# Fitting a nanobody to a Bacillota antirestriction protein

The site on this antirestriction protein from Bacillota poses a mixed chemical problem. Aromatic rings that favor burial lie among carboxylates and backbone groups that need water or polar partners. A binder has to cover the first without stranding the second.

Target sequence: MMNIYLTNLGKYNEGQLIGEWVELPVSNEELQKVFERIGINEEYEEYFITDYECDFYEVGEYENIDTLNDIAERIEELDEEESKIVKALMSECGYALNEAIDKVNSGDYRIYSDCDSMTDIAYQVVEECGYLNNVPDTVARYFDYEAFGRDLGIEGTFIFLDDGSCLEVIR

Starting nanobody (VHH): QVQLQESGGGLVQAGGSLRLSCKASGITVSTYLMTWYRQAPGKERELVALIQRSGSAPTVDSVKGRFTISRDNVQNTVYLEMNNLKPEDTAVYYCNAIHLSLELSYWGQGTQVTVSS

The predicted pose of the binder on its target:
């Protein structure tokens, strides 16, 4: 969700704070109604953004509303799980918003459920890949999952989420 | 309780400078739009400075860049640096905290600024 507080620039320059919250994406029709309510007209033609609400994007005071609509549409299409992944990619890996959304849309990631450590990841990888399938139990029970998990973490990118899952970023 | 306490006003000669402070309690200044308004005798209050939650502070034409608002989140304080003061800047200056989404507005008691010719 993205909300912006649209403000009449001319009134601001005259010492008045006149504006209105707008939920994005916004239609041209609704935007014109907002402009009329905040006094945008032939005498006061200009506006800017004095405040915003968005978990994913820092809105600039003079940003283009069409550009913001596009961003808001991409954010709106994210479900709850995808939103967590986008936020984690941005905060932990430094992705820009569009890059994080692109990563999610391409599916270049993996989620491991019920993982609190790289050792937990190691257990799942060994089982899934069958690394110990043909190893007698008398040998397999000595496998060092902690060391294997440590090596996985060195060679890959793993982010532990607050819901008890782990995100692997696939390059 | 929310309290905004202005300080730093006084008498100054034209061309001089002053720094006003607004110490806040009961709110966190970084989560509000923090503003300075002024009211000259016989006039309505007018906005002279605003700092957005992002830290951006677009100038107001009436003061033509002579006033700079800033925020110290550690001290929970907002400042107004006033330069090249003119007699027409004489007014009571008020700190105001605005929460646009909750439609909350808190005002300080004001501090007098008098600019002599």
């Amino acid at each position: 969700m993205m909300n912006i507080y649209l403000t009449n620039l001319g009134k601001y320059n005259e010492g008045q704070l006149i504006g209105e919250w707008v939920e994005l994406p916004v239609s041209n029709e609704e935007l014109q109604k907002v402009f009329e309510r905040i006094g945008i007209n032939e005498e006061y033609e200009e506006y800017f953004i004095t405040d915003y609400e968005c978990d994913f994007y820092e809105v600039g005071e003079y940003e283009n509303i069409d550009t913001l609509n596009d961003i808001a549409e991409r954010i709106e299409e994210l479900d709850e799980e995808e939103s967590k992944i986008v936020k984690a990619l941005m905060s932990e890996c430094g992705y820009a918003l569009n890059e994080a959304i692109d990563k999610v849309n391409s599916g270049d990631y993996r989620i491991y459920s019920d993982c609190d450590s790289m050792t937990d990841i190691a257990y799942q990888v060994v089982e899934e890949c069958g690394y110990l399938n043909n190893v007698p139990d008398t040998v397999a029970r000595y496998f060092d999952y902690e060391a294997f998990g440590r090596d996985l973490g060195i060679e890959g990118t793993f982010i532990f989420l607050d819901d008890g899952s782990c995100l692997e970023v696939i390059r | 309780q929310v309290q905004l306490q202005e300080s730093g006003g006084g008498l100054v000669q034209a061309g001089g400078s002053l720094r006003l402070s607004c110490k806040a309690s009961g709110i966190t200044v970084s989560t509000y739009l923090m503003t300075w308004y002024r009211q000259a005798p016989g006039k309505e209050r007018e906005l002279v400075a605003l700092i957005q939650r992002s830290g951006s502070a677009p100038t107001v034409d009436s003061v033509k860049g002579r006033f700079t608002i800033s925020r110290d989140n550690v001290q929970n304080t907002v400042y107004l640096e006033m330069n090249n003061l003119k007699p027409e800047d004489t007014a009571v200056y008020y700190c105001n905290a605005i929460h646009l989404s909750l439609e909350l507005s808190y005002w300080g008691q004001g501090t007098q600024v008098t600019v002599s010719s």

Every structure and binding outcome here is computed, and none is measured. Numbering runs sequentially along each chain, without an antibody scheme. Target residues are marked "target", and all others belong to the binder. The starting design is the first running best.

## Round 1

L50F and P58N alter CDR2. L50 rests against target Y12 and L17, while P58 contacts target Y12 and F48 and hydrogen-bonds to the former through its backbone.

The variant ranks far lower and has no reliable pose. A bulkier side chain and the loss of proline's rigidity may disturb the fit here.

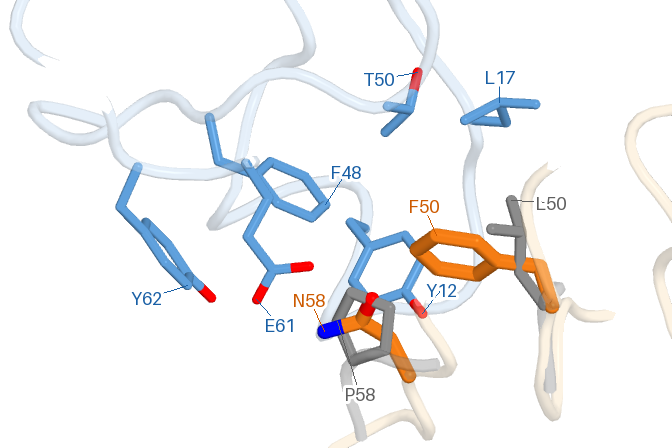
L50F and P58N overlaid on the starting pose near target Y12 and F48, with old side chains gray, new ones orange and target residues blue. Here and below, any dashes link polar atoms that lie close in one sampled model; a bond that most other predictions lack is treated as absent in the text.

## Round 2

L50F now comes with L33F in CDR1 and I98L in CDR3. L33 only grazes target T50, and I98 grazes target L17.

This set is far inferior by the score. No dependable complex emerges, so crowding by the added rings is only a guess.

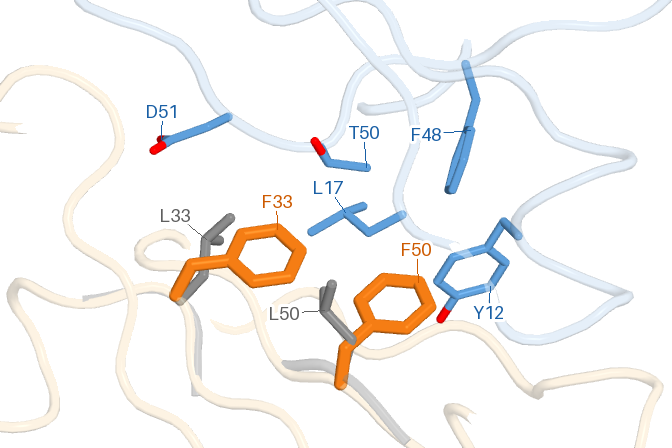
L50F and L33F overlaid on the starting pose near target Y12, L17 and T50.

## Round 3

The replacements are R53L, I98F and L100R. R53 in CDR2 forms a salt bridge with target D51 and a hydrogen bond to the backbone of target Y52. L100 in CDR3 lies against target Y5, W21 and D51, with a backbone hydrogen bond to the tryptophan.

Predicted binding diminishes sharply, and placement becomes uncertain. Removing both a charge pair and a hydrophobic contact is a plausible cause.

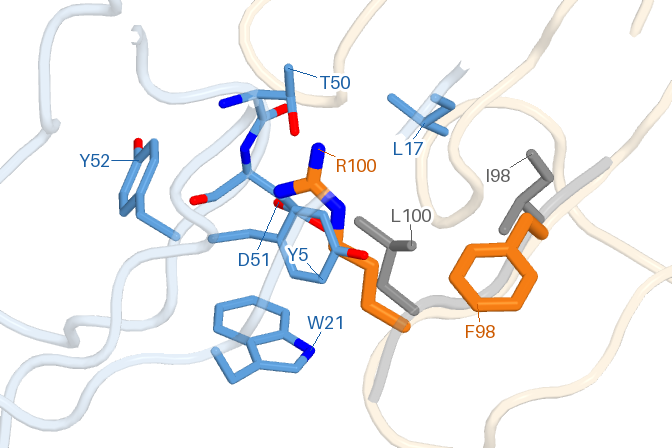
L100R and I98F overlaid on the starting pose near target Y5, L17 and W21.

## Round 4

L33E puts an acid at the light contact with target T50. L100I shifts the branch point of the side chain covering target Y5 and W21.

The pair ranks much lower, without a trustworthy pose. Repulsion from target D51 or a poorer fit on the rings could be responsible.

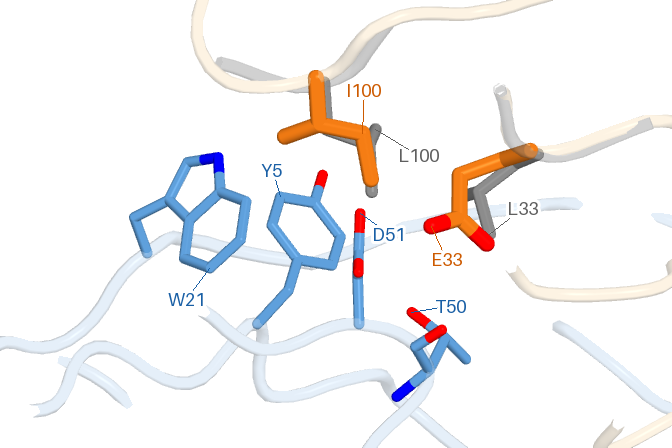
L100I and L33E overlaid on the starting pose near target Y5, W21 and D51.

## Round 5

L33K, T59L and I98V change peripheral contacts. T59 in CDR2 brushes target Y12 and N13, much as L33 and I98 brush their partners.

By the score, the result is greatly inferior, and its docking is unresolved. Such faint original contacts do not explain the drop.

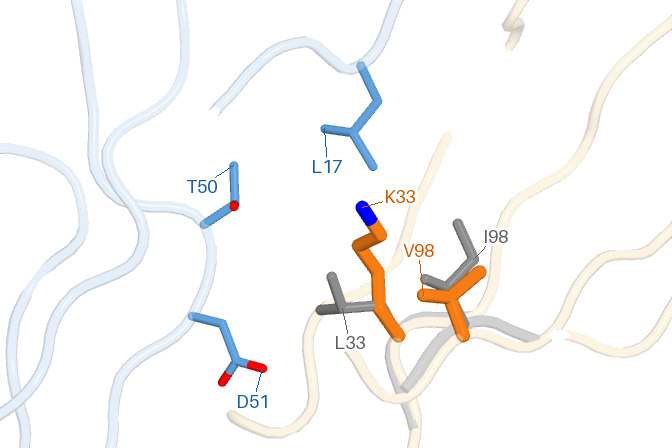
L33K and I98V overlaid on the starting pose near target L17, T50 and D51.

## Round 6

L33Q accompanies Q52S. Q52 in CDR2 hydrogen-bonds to the backbone of target I49 and leans on target T50.

The variant ranks lower. Q33 and S52 only skim the surface, although R53 gains a salt bridge to target E53 and S54 meets target Y52. Serine may be too short to reach the strand's backbone.

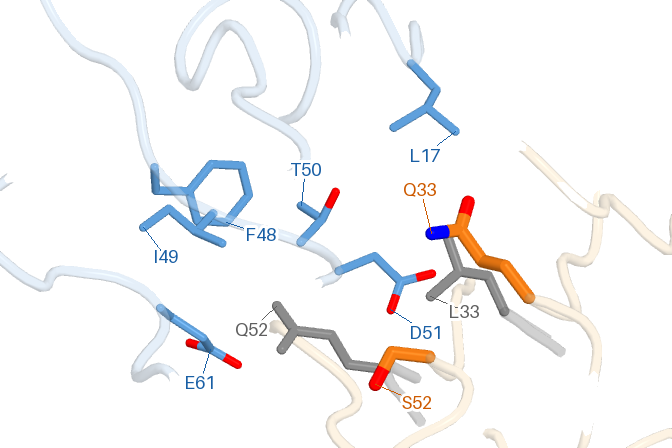
Q52S and L33Q near target I49, T50 and D51.

## Round 7

L33Q returns with R53E, which reverses the charge facing target D51.

These replacements are predicted to diminish binding greatly, and no credible pose remains. Since L33Q keeps a pose in round 6, the likelier cause is a glutamate confronting target D51 and E53.

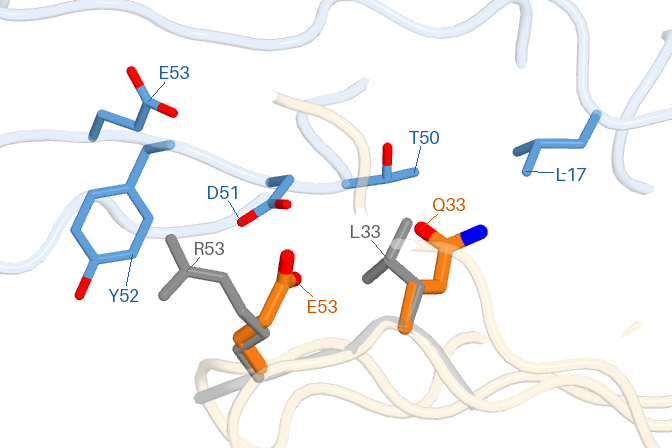
R53E and L33Q overlaid on the starting pose near target D51 and E53.

## Round 8

Q52N shortens the amide that reaches the backbone of target I49. S56L in CDR2 replaces a hydrogen-bond partner of target E61, and S101N in CDR3 replaces one of target E53.

The trio is superior by the score and becomes the running best. N52 bonds to the backbone of target T50, L56 rests on target E61, and N101 bonds to both target W21 and E53. R53 adds a salt bridge to target E53, while L50 leaves target Y12 and L100 loses its backbone bond. Short amides may suit the spacing of these strands, though no single replacement is isolated.

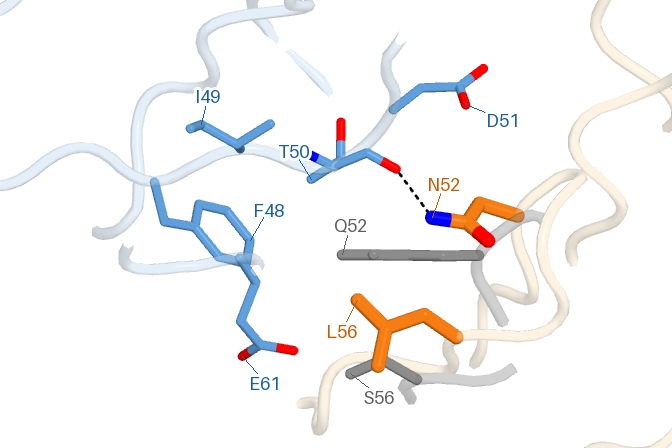
Q52N and S56L near target I49, T50 and E61.

## Round 9

R53I, T59D and N101R act on the arginine bridging target D51 and E53, the threonine brushing target Y12 and N13, and the asparagine linking target W21 and E53.

This combination is inferior by the score. R101 pairs with target E53 but makes no hydrogen bond to target W21. I53 scarcely reaches target D51, and D59 stays peripheral. The new salt bridge apparently cannot repay the loss of R53's network.

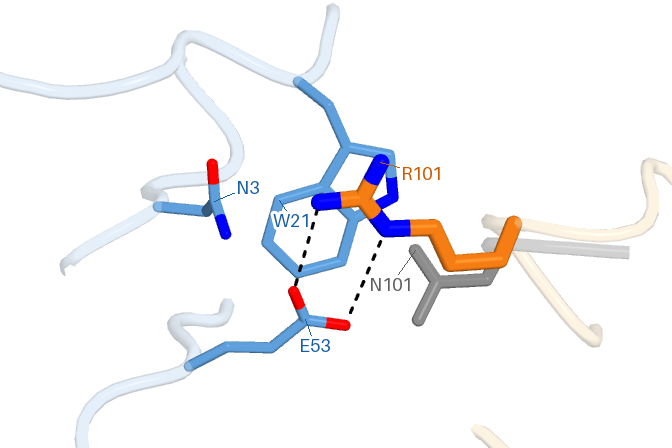
N101R near target W21 and E53.

## Round 10

L50F and P58N are tried on the round 8 design. Here L50 contacts target L17, and P58 still sits against target Y12 and F48.

The pair is predicted to boost binding and joins the running best. F50 covers target Y12, F48 and T50. N58 keeps the backbone bond and adds hydrogen bonds to target Y12 and E61, while the backbones of T59 and V60 also engage target Y12.

The same pair ranks far lower in round 1, so its value depends on the round 8 replacements. Perhaps they make room for the ring, or free target E61 for N58.

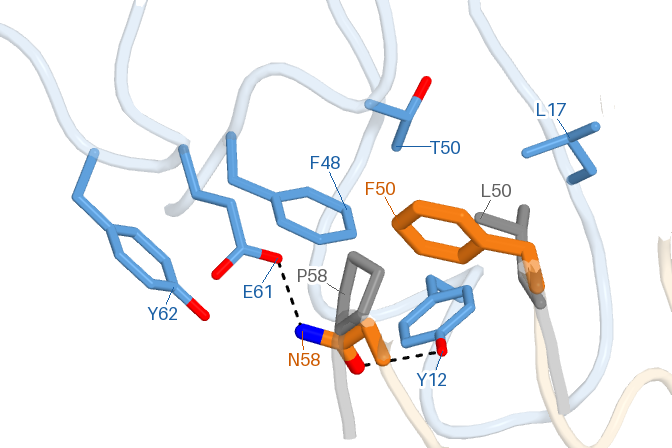
P58N and L50F near target Y12, F48 and E61.

## Round 11

T31D in CDR1 and H99D in CDR3 replace residues with no persistent target contact. S54A trims the CDR2 residue lying on target Y52.

The design ranks higher, and all three are carried forward. A54 keeps the ring contact, neither aspartate steadily engages the target, and L100 regains its backbone bond to target W21. A subtle loop adjustment is possible, but the contacts offer little explanation.

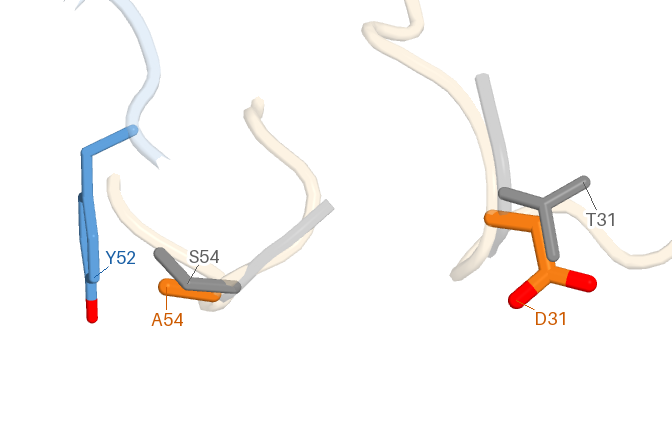
S54A and T31D, shown with target Y52.

## Round 12

The replacements are L33F, F50V and N101D. L33 grazes target L17, T50 and D51, F50 covers target Y12, F48 and T50, and N101 links target W21 and E53.

The set ranks far below the running best. F33 makes firmer contact, but V50 retains only target Y12, and D101 loses both hydrogen-bond partners. R53, N58 and V60 lose bonds too. Valine probably underfills the space, and aspartate may be repelled by target E53.

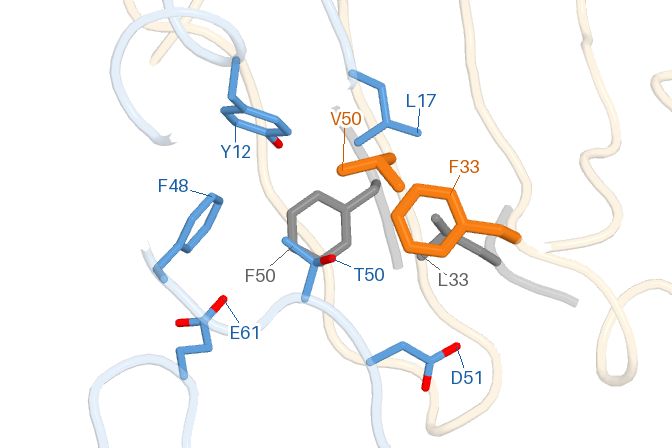
F50V and L33F near target Y12, F48 and T50.

## Round 13

F50I removes the ring against target Y12 and F48. N52Q and N101Q lengthen the amides bonded to the backbone of target T50 and to target W21 and E53, respectively.

Modelled binding diminishes greatly. I50 misses target F48, Q52 returns to the backbone of target I49, and Q101 keeps only its hydrogen bond to target E53. V60 also loses its backbone bond. Reach and shape seem to matter even when chemistry is conserved.

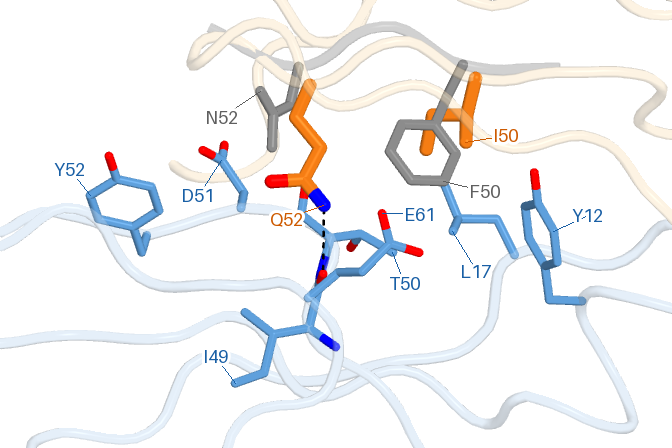
F50I and N52Q near target Y12, I49 and T50.

## Round 14

R53Y removes the charge between target D51 and E53, while N101S restores serine at the link to target W21 and E53.

The variant is far inferior by the score and cannot be placed reliably. Serine supports a pose in the starting design, so suspicion falls mainly on losing the arginine.

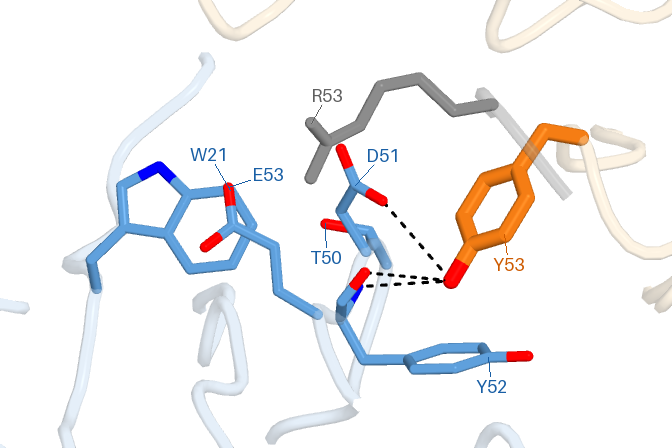
R53Y near target D51, Y52 and E53.

## Round 15

L56Y and N101Y introduce rings where leucine rests on target E61 and asparagine bonds to target W21 and E53.

The pair ranks lower. Y56 only skims target Y52, E58, V59 and G60. Y101 contacts target W21 and E53 but bonds only to the latter. V60 and L100 lose backbone bonds, suggesting that the extra bulk shifts the fit.

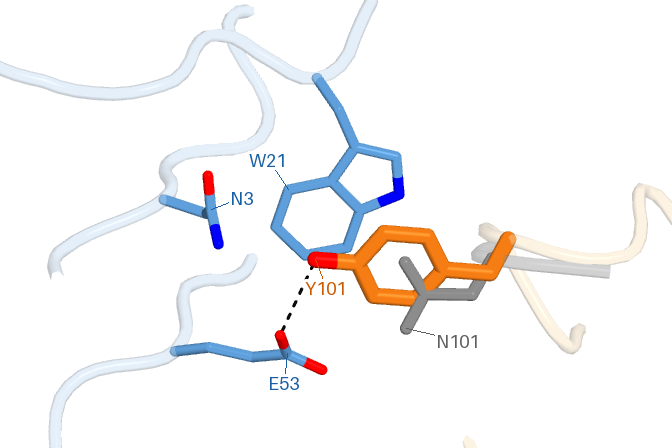
N101Y near target W21 and E53.

## Round 16

F50L restores leucine against target Y12 and F48. L100K puts a charge where leucine covers target Y5 and W21.

A large loss of binding is predicted. L50 misses target F48. K100 pairs with target E53 but leaves target Y5 to L102, and N101 loses target W21. The salt bridge seems a poor trade for the disrupted packing.

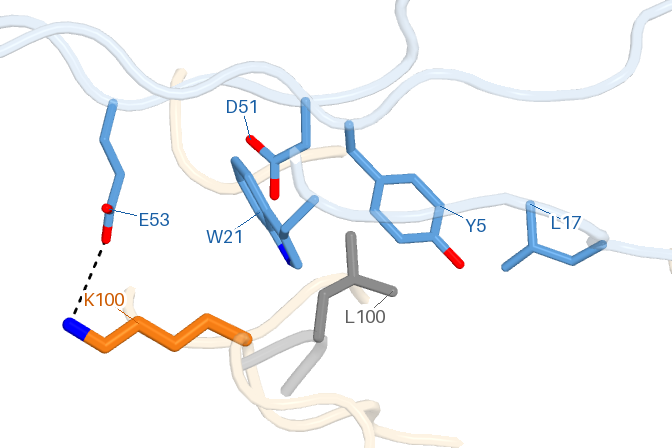
L100K near target Y5, W21 and E53.

## Round 17

N52K replaces the amide bonded to the backbone of target T50, and L56N replaces the leucine on target E61.

The design ranks much lower, with no convincing pose. Despite the nearby acids, lysine may be too long for this position, though L56N could contribute.

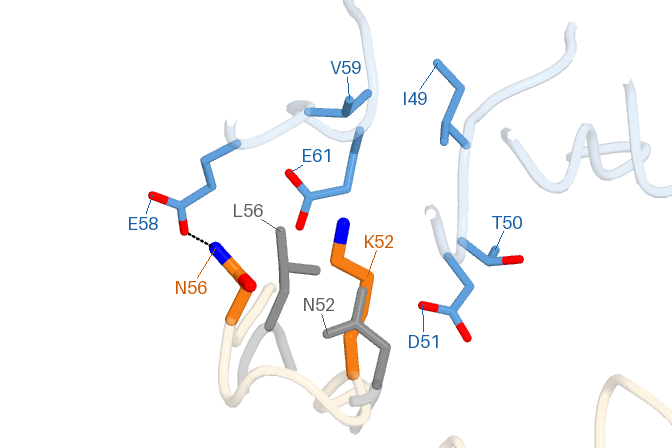
N52K and L56N near target T50, D51 and E61.

## What the predictions favor

The round 11 design is the overall best, ranking far above the start with a confidently predicted interface. It carries T31D, L50F, Q52N, S54A, S56L, P58N, H99D and S101N.

Final sequence: QVQLQESGGGLVQAGGSLRLSCKASGITVSDYLMTWYRQAPGKERELVAFINRAGLANTVDSVKGRFTISRDNVQNTVYLEMNNLKPEDTAVYYCNAIDLNLELSYWGQGTQVTVSS

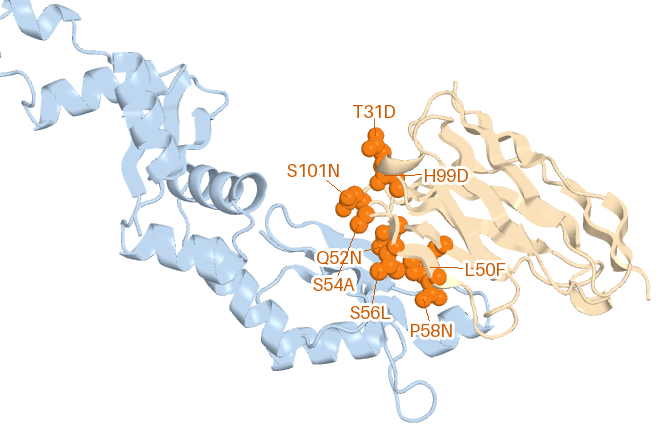
The final complex, with the target pale blue, the binder pale orange and changed side chains as orange spheres.

Around target Y12 and F48, the predictions favor aromatic F50 with polar N58, but only once the round 8 replacements are present. Framework L47, V60 and D61 extend this patch across target Y12, N13 and G15.

Along the acidic strand, they favor a short amide at 52 for the backbone of target T50 and arginine at 53 for target D51 and E53. Nonpolar A54 and L56 flank the patch. In CDR3, hydrophobic L100 suits target Y5 and W21, and neutral N101 links target W21 and E53.

The predictions disfavor removing R53, shrinking F50, lengthening the amides, or adding lysine or arginine merely because the target is acidic. Every variant that alters L33 or I98 also ranks lower, despite their light contacts. Because replacements always come in groups, these preferences apply to combinations more securely than to single residues.